Designing an antibody Fv against a formate dehydrogenase subunit

The target is the delta subunit of formate dehydrogenase from Neptunomonas: MSHSQLDQLIIMANQIADNNHLDTDAESVEFIATHIKKFWARSMKEELIAYAKEGGDKLNVLATQAVMVLSEQYTSRST

The starting Fv, numbered sequentially along each chain, is: VH: QITLKESGPTLVKPTQTLTLTCTFSGFSLSDKYNYISWIRQPPGKALEWLALITYNDEKTNNPSLKSRLTVTKDTSKNQVVLTMTNMDPVDTATYYCARGSMEVSFMYWGQGTLVTVSS VL: DIQMTQSPSSLSTSVGDRVTITCRASQGIDDDLAWYQQKPGKAPKLLIYEGSKKFSGVASRFSGSGSGTDFTFTISSLQPEDVATYFCQQDDDGPKTFGQGTKLEIK

Here is the predicted structure of the unmutated complex.
Amino acid sequence: MSHSQLDQLIIMANQIADNNHLDTDAESVEFIATHIKKFWARSMKEELIAYAKEGGDKLNVLATQAVMVLSEQYTSRST
Amino acid sequence: QITLKESGPTLVKPTQTLTLTCTFSGFSLSDKYNYISWIRQPPGKALEWLALITYNDEKTNNPSLKSRLTVTKDTSKNQVVLTMTNMDPVDTATYYCARGSMEVSFMYWGQGTLVTVSS
Amino acid sequence: DIQMTQSPSSLSTSVGDRVTITCRASQGIDDDLAWYQQKPGKAPKLLIYEGSKKFSGVASRFSGSGSGTDFTFTISSLQPEDVATYFCQQDDDGPKTFGQGTKLEIK
């Protein structure tokens, strides 16, 4: 896995968050998470989740929260 | 009323590039949450999703075909265009465009257009 | 890629019979499963989405159930106009994938 691939995922996640500010942060986070779940390949989601769990310093606040929501969905499904 | 219609050539020679246009009405790709997918069905075989493009200009291609596919949109014309390079006889199929939503990917379908790839 | 396996691949039965078609995903997909009807020479038509939600205008005899990996599509009382191929589609992860279809015929 290359650093440039991960950097692109981070940029895309931040752009989705920046473009989807709804009435509340909770609504925005849920929408961003659903958007990534629906449109991204599984390997992209897994890579971004791993990055967020290790610190995720380059993700903005809404994107970080959305990725953690997505992470919880994947954890609950694995059992 | 939501409608979609595929247009383009019905016969393509091997190695040529296929260009198909989806023209739709009853919704706009400028509205959030709308997106268009391309799907194909070889005669007598299962459907295969090809690509999508969202209102936000996000594009995702089926990884098995990703280097061959380009999707673009013209929101003012209510059109989405699929370009598929290096056509081969195995690519003979009926090609559909479909409008999706956050709940389901293929809510409304065009009538489809059969593309035959033959020398 | 998530593989969708339908059973049976074809089915021949009588008007008024209950029809059951199953779809199994190769991994959990929550309820991100849709069912479509395709009549010969026609585009597919959405019937069921999110596993069990009926799309607008769909007859009451059509239903879906299940979550996770195992899903069921049911026609409670088969009608002549229901002759078609039915297929499932997962909408959860990776490339969107379809079952191979179940061809339904009347005896």
């Amino acid at each position: 896995m290359s650093h440039s691939q991960l950097d692109q995922l981070i940029i895309m996640a931040n752009q989705i968050a920046d473009n989807n500010h709804l009435d509340t942060d909770a609504e925005s986070v849920e929408f961003i998470a659903t958007h990534i779940k629906k449109f991204w390949a599984r390997s992209m989601k897994e890579e971004l989740i791993a990055y967020a769990k290790e610190g995720g310093d380059k993700l903005n606040v809404l994107a970080t929260q959305a990725v953690m929501v997505l992470s919880e969905q994947y954890t609950s499904r694995s059992t | 009323q939501i409608t979609l219609k595929e247009s383009g050539p019905t016969l393509v020679k091997p190695t040529q590039t296929l260009t198909l246009t989806c023209t739709f009405s009853g919704f706009s790709l400028s509205d959030k949450y709308n997106y268009i997918s391309w799907i194909r069905q070889p005669p007598g075989k299962a459907l295969e999703w090809l690509a999508l493009i969202t209102y936000n200009d996000e594009k995702t291609n089926n990884p098995s075909l990703k280097s061959r596919l380009t999707v673009t949109k013209d929101t003012s014309k209510n059109q989405v265009v699929l370009t598929m390079t290096n056509m081969d006889p195995v690519d003979t199929a009926t090609y559909y465009c479909a409008r999706g939503s956050m709940e389901v990917s293929f809510m409304y379908w065009g009538q489809g257009t059969l593309v035959t790839v033959s020398s | 890629d998530i593989q969708m396996t339908q059973s049976p691949s074809s089915l021949s039965t009588s008007v008024g019979d209950r029809v059951t078609i199953t779809c199994r995903a190769s991994q959990g997909i929550d309820d991100d499963l849709a069912w479509y009807q395709q009549k010969p020479g026609k585009a597919p038509k959405l019937l069921i989405y999110e596993g069990s939600k009926k799309f607008s205008g769909v007859a009451s005899r059509f239903s879906g159930s299940g979550s996770g990996t195992d899903f069921t599509f049911t026609i409670s009382s088969l009608q002549p106009e229901d002759v078609a191929t039915y297929f499932c589609q997962q909408d959860d992860d990776g490339p969107k994938t379809f079952g191979q279809g179940t061809k339904l015929e009347i005896k």

Nothing here is measured; all structures and effects on binding are computed predictions.

1. The first mutant carries heavy Met102Trp/light Asp32Trp. The starting design, our reference, has no reliable pose, so the old contacts are unknown. With these swaps in place, the binder is predicted to underperform the reference. Its pose is also uncertain, leaving no contacts to explain why.

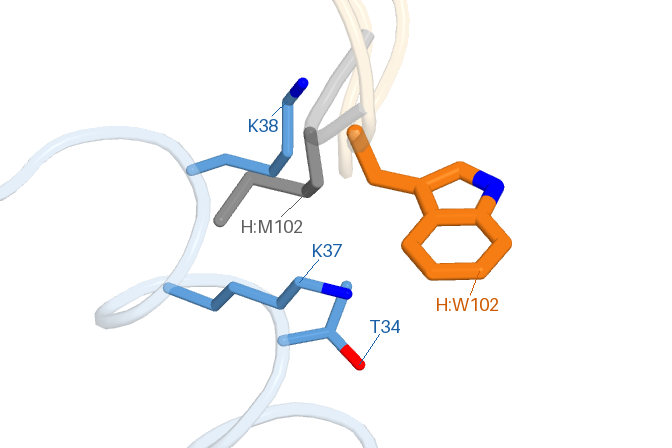
Heavy Met102Trp near target Thr34, Lys37 and Lys38, with the old binder overlaid on the new pose (old side chain gray, new orange, target blue). Only one of the repeated predictions is pictured each time, with dashes for its possible hydrogen bonds; the text follows the consensus of the predictions, so the two can differ.

2. Heavy Tyr33Leu/Thr54Trp also replaces residues whose partners are unknown. Carrying these swaps, the binder forms a modelled interaction about as strong as the reference's. It still cannot be placed reliably, and the starting design stays.

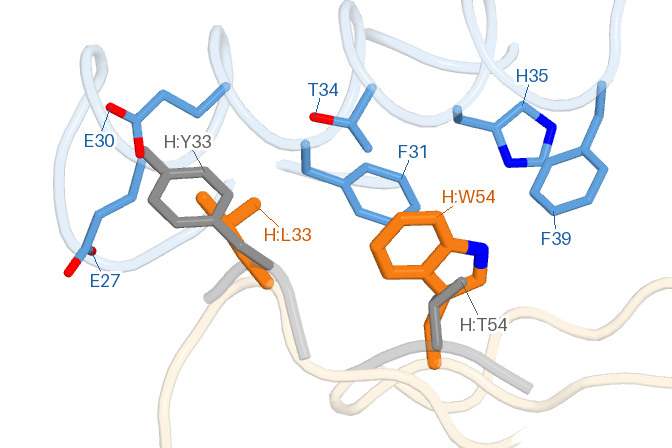
Heavy Tyr33Leu/Thr54Trp near target Phe31, His35 and Phe39, with the old binder overlaid on the new pose.

3. Heavy Asn56Met/Met102Leu changes CDR-H2 and CDR-H3, again without known contacts. Should the binder carry these swaps, its predicted affinity rises, making this the new reference. A defined pose emerges: heavy Met56 lies against target Ile16 and Asn19, while heavy Leu102 meets target Phe31, Thr34 and His35 and hydrogen-bonds through its backbone to Lys38. Nonpolar packing probably anchors the loops, though neither swap can be credited alone.

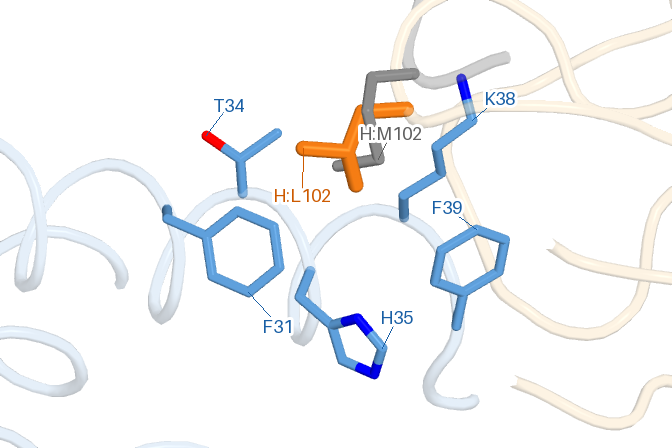
Heavy Met102Leu among target Phe31, Thr34, His35, Lys38 and Phe39.

4. In heavy Thr54His/light Asp92Asn, the old threonine grazes target His35, and the aspartate forms salt bridges with target Lys37 and Arg77. With both swaps in place, the binder is predicted to outperform the reference, and replaces it. Heavy His54 rests against target Phe31, and light Asn92 hydrogen-bonds to target Lys37. The larger ring may fill space that threonine leaves empty, and the two salt bridges appear dispensable.

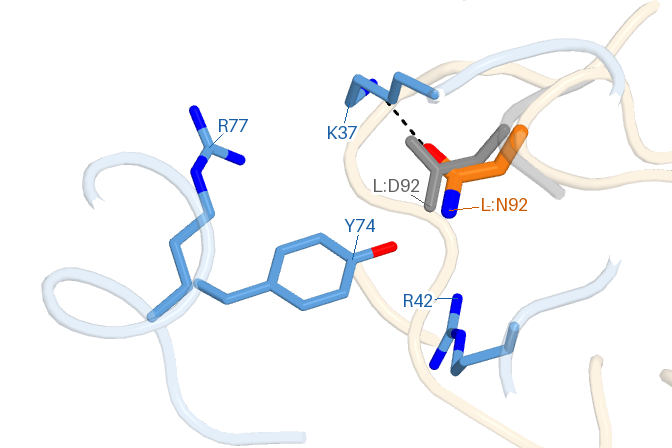
Light Asp92Asn beside target Lys37, Arg42, Tyr74 and Arg77.

5. Next comes heavy Leu102Lys/light Asp93Glu. The leucine contacts target Phe31, Thr34, His35 and Phe39; the aspartate pairs with target Arg42 and Lys45. Carrying these swaps, the binder forms a weaker predicted interaction than the reference. Light Glu93 keeps both salt bridges, whereas heavy Lys102 trades the packing for a salt bridge to target Glu30. A charge probably suits this largely aromatic patch poorly, although the longer acid may also cost something.

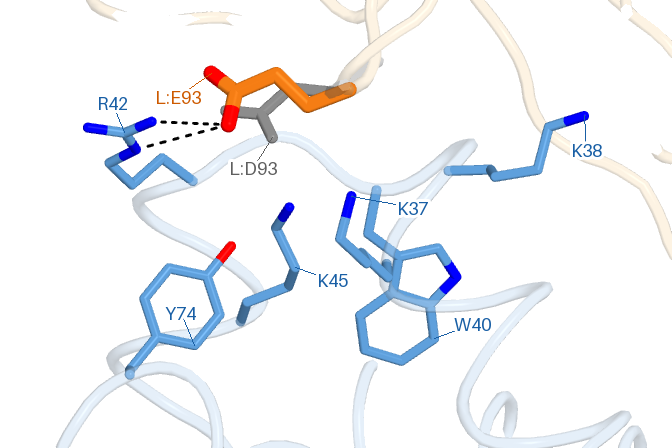
Light Asp93Glu beside target Arg42 and Lys45.

6. Heavy Ile36Val/Met107Ala shrinks two residues with no lasting target contact. Should the binder carry them, its computed affinity rises, and both swaps are kept. Neither new residue engages the target, but heavy His54 gains packing against target Phe39, and heavy Lys32 and Tyr55 gain hydrogen bonds to target Asn20, while some other contacts lapse. The benefit is presumably indirect, through the way the loops settle.

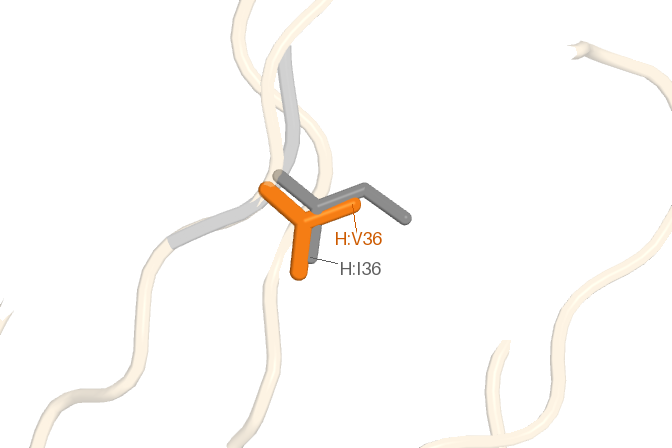
Heavy Ile36Val, with the old binder overlaid on the new pose and no target residue close enough to draw.

7. In light Asp93Glu/Gly94Leu, the aspartate pairs with target Arg42 and Lys45, and the glycine makes backbone-to-backbone hydrogen bonds with target Lys38 and Trp40. With these swaps in place, the binder is expected to underperform the reference. Light Glu93 retains the salt bridges, but light Leu94 loses the backbone bonds and leans on target Phe39 and Trp40. A side chain here may prevent the two backbones from approaching closely.

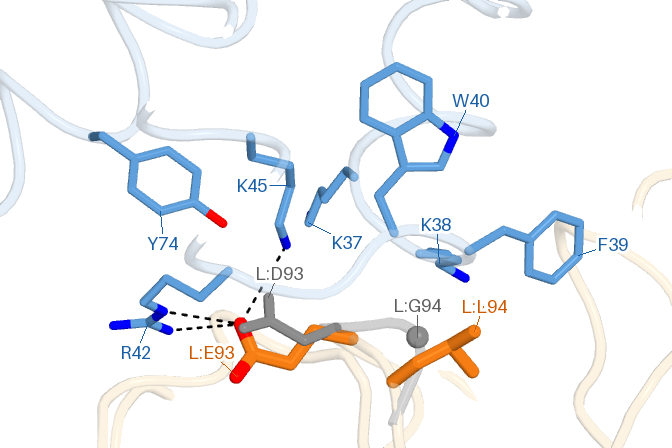
Light Asp93Glu/Gly94Leu near target Lys38, Phe39, Trp40, Arg42 and Lys45.

8. Light Asn92Asp/Gly94Glu alters the same glycine and an asparagine whose backbone hydrogen-bonds to target Lys45. Carrying this pair, the binder forms a far weaker modelled interaction than the reference. Light Asp92 adds a salt bridge to target Arg77, but light Glu94 touches target Phe39 without the glycine's backbone bonds, and light Asp32 loses its bridge to target Lys38. Extra negative charge apparently cannot make up for a disturbed loop fit, even on a basic surface.

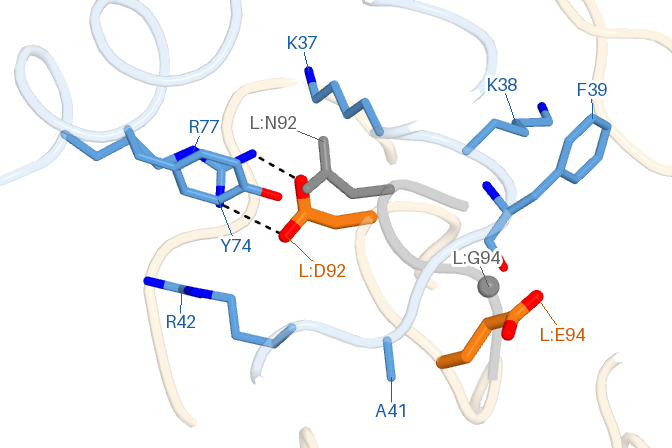
Light Asn92Asp/Gly94Glu near target Lys38, Phe39 and Arg77.

9. Heavy Lys32Ile/light Gly94Trp replaces that glycine along with a lysine that hydrogen-bonds to target Asn20 and contacts Phe31. Should the binder carry these swaps, its predicted affinity falls steeply. No reliable pose remains, so contacts cannot show the cause. Crowding at light 94 would fit the other glycine swaps, but losing the lysine may matter too.

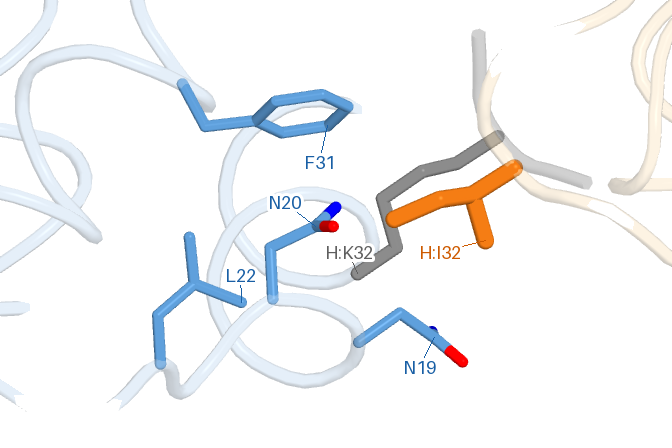
Heavy Lys32Ile near target Asn19, Asn20, Leu22 and Phe31, with the mutant overlaid on the earlier pose.

10. Light Asp32Leu/Asp93Ser removes two acids, the first paired with target Lys37 and Lys38, the second with target Arg42 and Lys45. With these swaps in place, the binder is predicted to fall far short of the reference. Light Leu32 merely rests against its two lysine neighbours, and light Ser93 hydrogen-bonds to target Lys45. Leaving so much positive charge unpaired is the likely cost, though each swap's share is unknown.

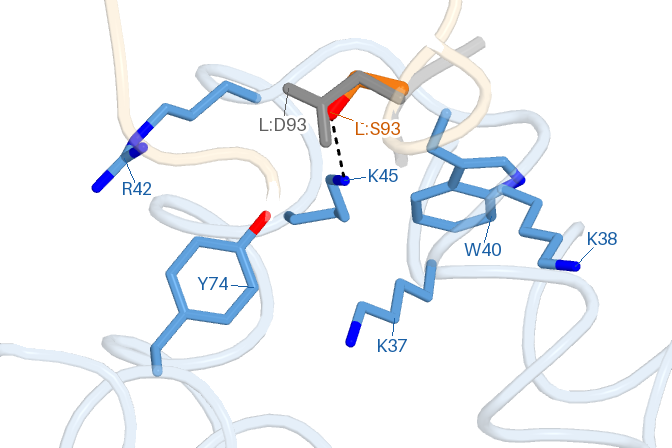
Light Asp93Ser beside target Arg42 and Lys45.

11. In heavy His54Met/light Gln27Gly/light Pro95Phe, the histidine contacts target His35 and Phe39, the glutamine hydrogen-bonds to target Arg42, and the proline touches target Ala41. Carrying all three swaps, the binder forms a computed interaction that roughly matches that of the reference, which stays. Heavy Met54 preserves the packing, while light Gly27 and Phe95 contribute little contact. New hydrogen bonds from light Asn92 to target Arg42 and Tyr74 may offset the losses.

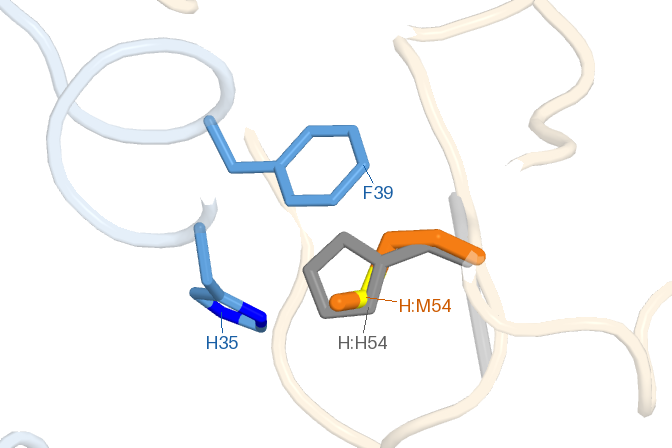
Heavy His54Met beside target His35 and Phe39.

12. Heavy Tyr33Gly/Val104Thr removes a ring lying against target Phe31 and changes a valine with no stable target contact. Should the binder carry both swaps, its expected affinity rises, and it becomes the reference. Heavy Gly33 only brushes target Phe31, heavy Thr104 stays unengaged, and heavy Leu102 gains contact with target Thr34. Several hydrogen bonds disappear elsewhere, so the contacts do not readily explain the gain.

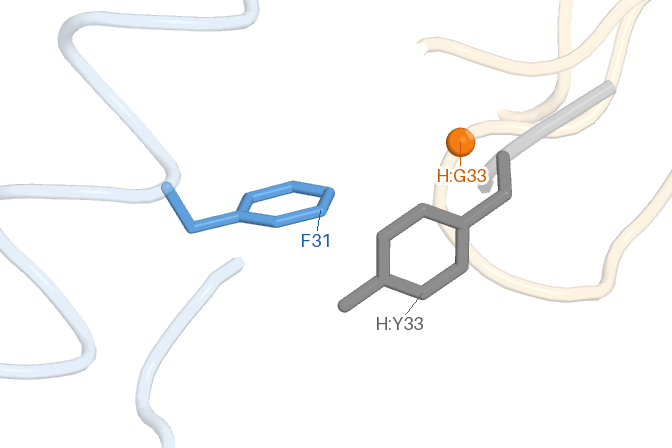
Heavy Tyr33Gly beside target Phe31.

13. Consider heavy Asp31Thr/heavy Thr60Ile/light Asp32Ser. Heavy Asp31 has no regular target partner, heavy Thr60 grazes target Phe39, and light Asp32 pairs with target Lys37 and Lys38. With these swaps in place, the binder is predicted to outperform the reference, and all three carry forward. Heavy Thr31 remains unengaged, heavy Ile60 packs against target Phe39, and light Ser32 hydrogen-bonds to target Lys37 as light Glu50 takes over the bridge to Lys38. Added nonpolar contact, with charge pairing partly preserved, plausibly explains the result.

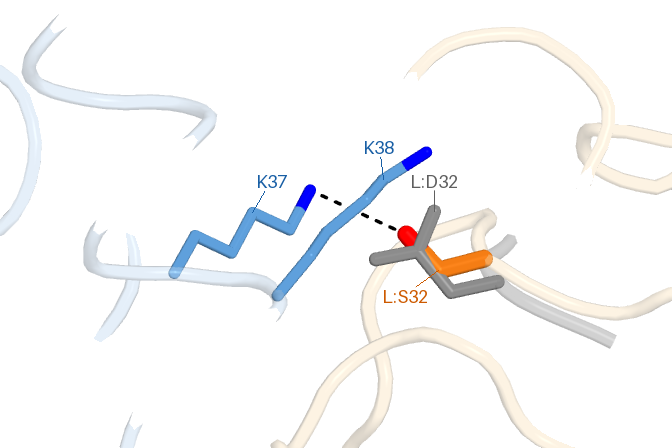
Light Asp32Ser beside target Lys37 and Lys38.

14. Heavy His54Thr/light Asn92Asp restores two starting residues. The histidine contacts target His35 and Phe39, and the asparagine's backbone bonds to target Lys45. Carrying these swaps, the binder forms a weaker predicted interaction than the reference. Light Asp92 gains salt bridges to target Lys37, Arg42 and Arg77, but heavy Thr54 loses target His35, and light Glu50 loses its bridge to target Lys38. As in mutant 4, extra salt bridges seem not to outweigh fit.

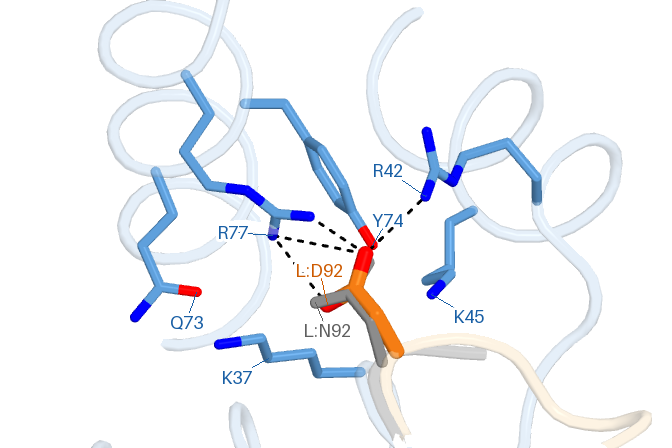
Light Asn92Asp among target Lys37, Arg42, Lys45 and Arg77.

15. Heavy His54Thr/Glu58Ile changes the same histidine and a glutamate that scarcely reaches target Met12. Should the binder carry this pair, its modelled affinity falls. Heavy Thr54 again keeps target Phe39 but loses His35, which heavy Ile58 only skims. Heavy Lys32 also loses target Asn19 and Leu22, as it does in mutant 14. The shared threonine is the likely cause, though it is never tested alone.

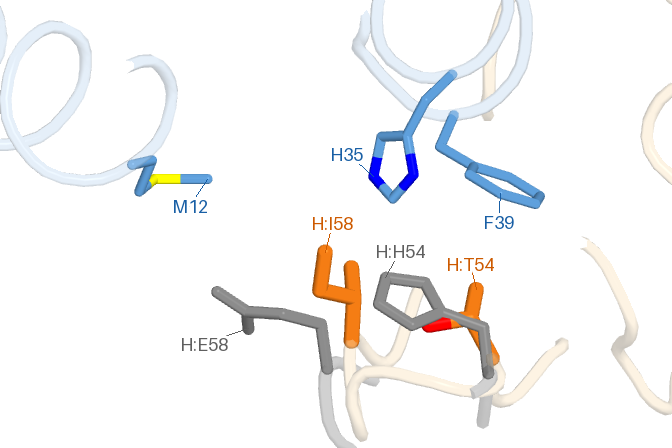
Heavy His54Thr/Glu58Ile near target Met12, His35 and Phe39.

16. In heavy Met56Val/Leu102Tyr, the methionine lies against target Ile16 and Asn19, and the leucine nestles among target Phe31, Thr34, His35, Lys38 and Phe39. With these swaps in place, the binder is predicted to underperform the reference by a wide margin. Heavy Val56 no longer reaches target Ile16. Heavy Tyr102 keeps most contacts and hydrogen-bonds to target His35, but heavy His54 loses target Phe39. Valine may be too short, tyrosine too bulky, or both.

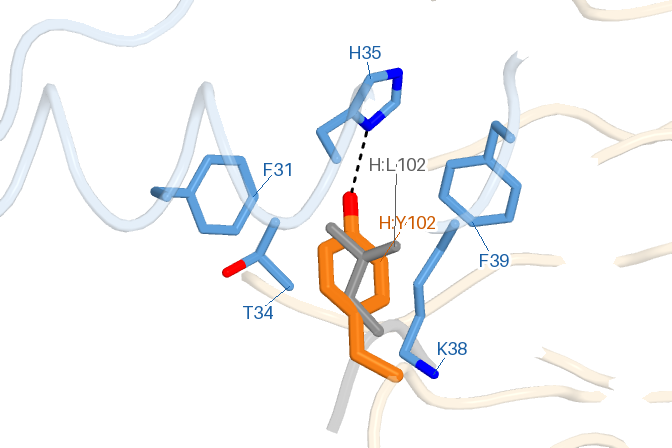
Heavy Leu102Tyr among target Phe31, Thr34, His35, Lys38 and Phe39.

The best design overall is mutant 13, which has a confidently modelled interface and is predicted to bind far better than the start: VH: QITLKESGPTLVKPTQTLTLTCTFSGFSLSTKGNYVSWIRQPPGKALEWLALIHYMDEKINNPSLKSRLTVTKDTSKNQVVLTMTNMDPVDTATYYCARGSLETSFAYWGQGTLVTVSS VL: DIQMTQSPSSLSTSVGDRVTITCRASQGIDDSLAWYQQKPGKAPKLLIYEGSKKFSGVASRFSGSGSGTDFTFTISSLQPEDVATYFCQQDNDGPKTFGQGTKLEIK

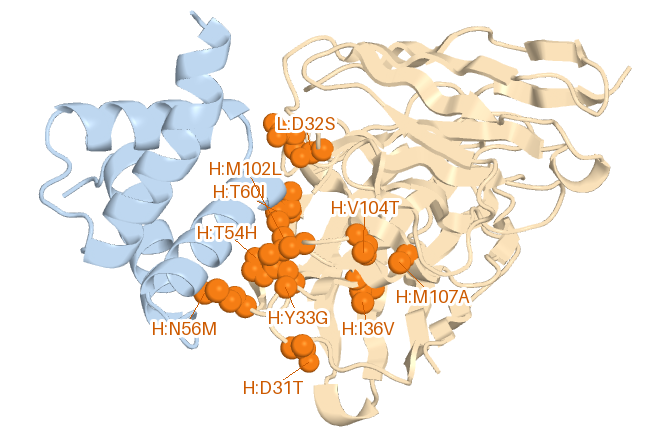
The final complex, with the target pale blue, the binder pale orange and side chains that differ from the start as orange spheres.

The predictions favor a heavy chain that covers the target's nonpolar surface. This means leucine at heavy 102 against target Phe31, His35 and Phe39, and a long methionine at heavy 56 reaching target Ile16. Histidine, or perhaps methionine, at heavy 54 spans target His35 and Phe39, with heavy Tyr55 and Ile60 packing alongside. Smaller residues at heavy 33, 36 and 107 accompany gains, possibly indirectly.

On the light chain, they favor well-placed acids: light Asp30, Glu50, Asp91 and Asp93 pair with the basic stretch of target Lys37, Lys38, Arg42 and Lys45. Neutral polar residues suffice at light 32 and 92, and glycine at light 94 lets backbone meet backbone. Because the swaps come in groups, individual effects remain inferences, but the predictions argue against a side chain at light 94, removing the acids at light 32 and 93 together, short residues at heavy 54 or 56, and a charge or bulky ring at heavy 102.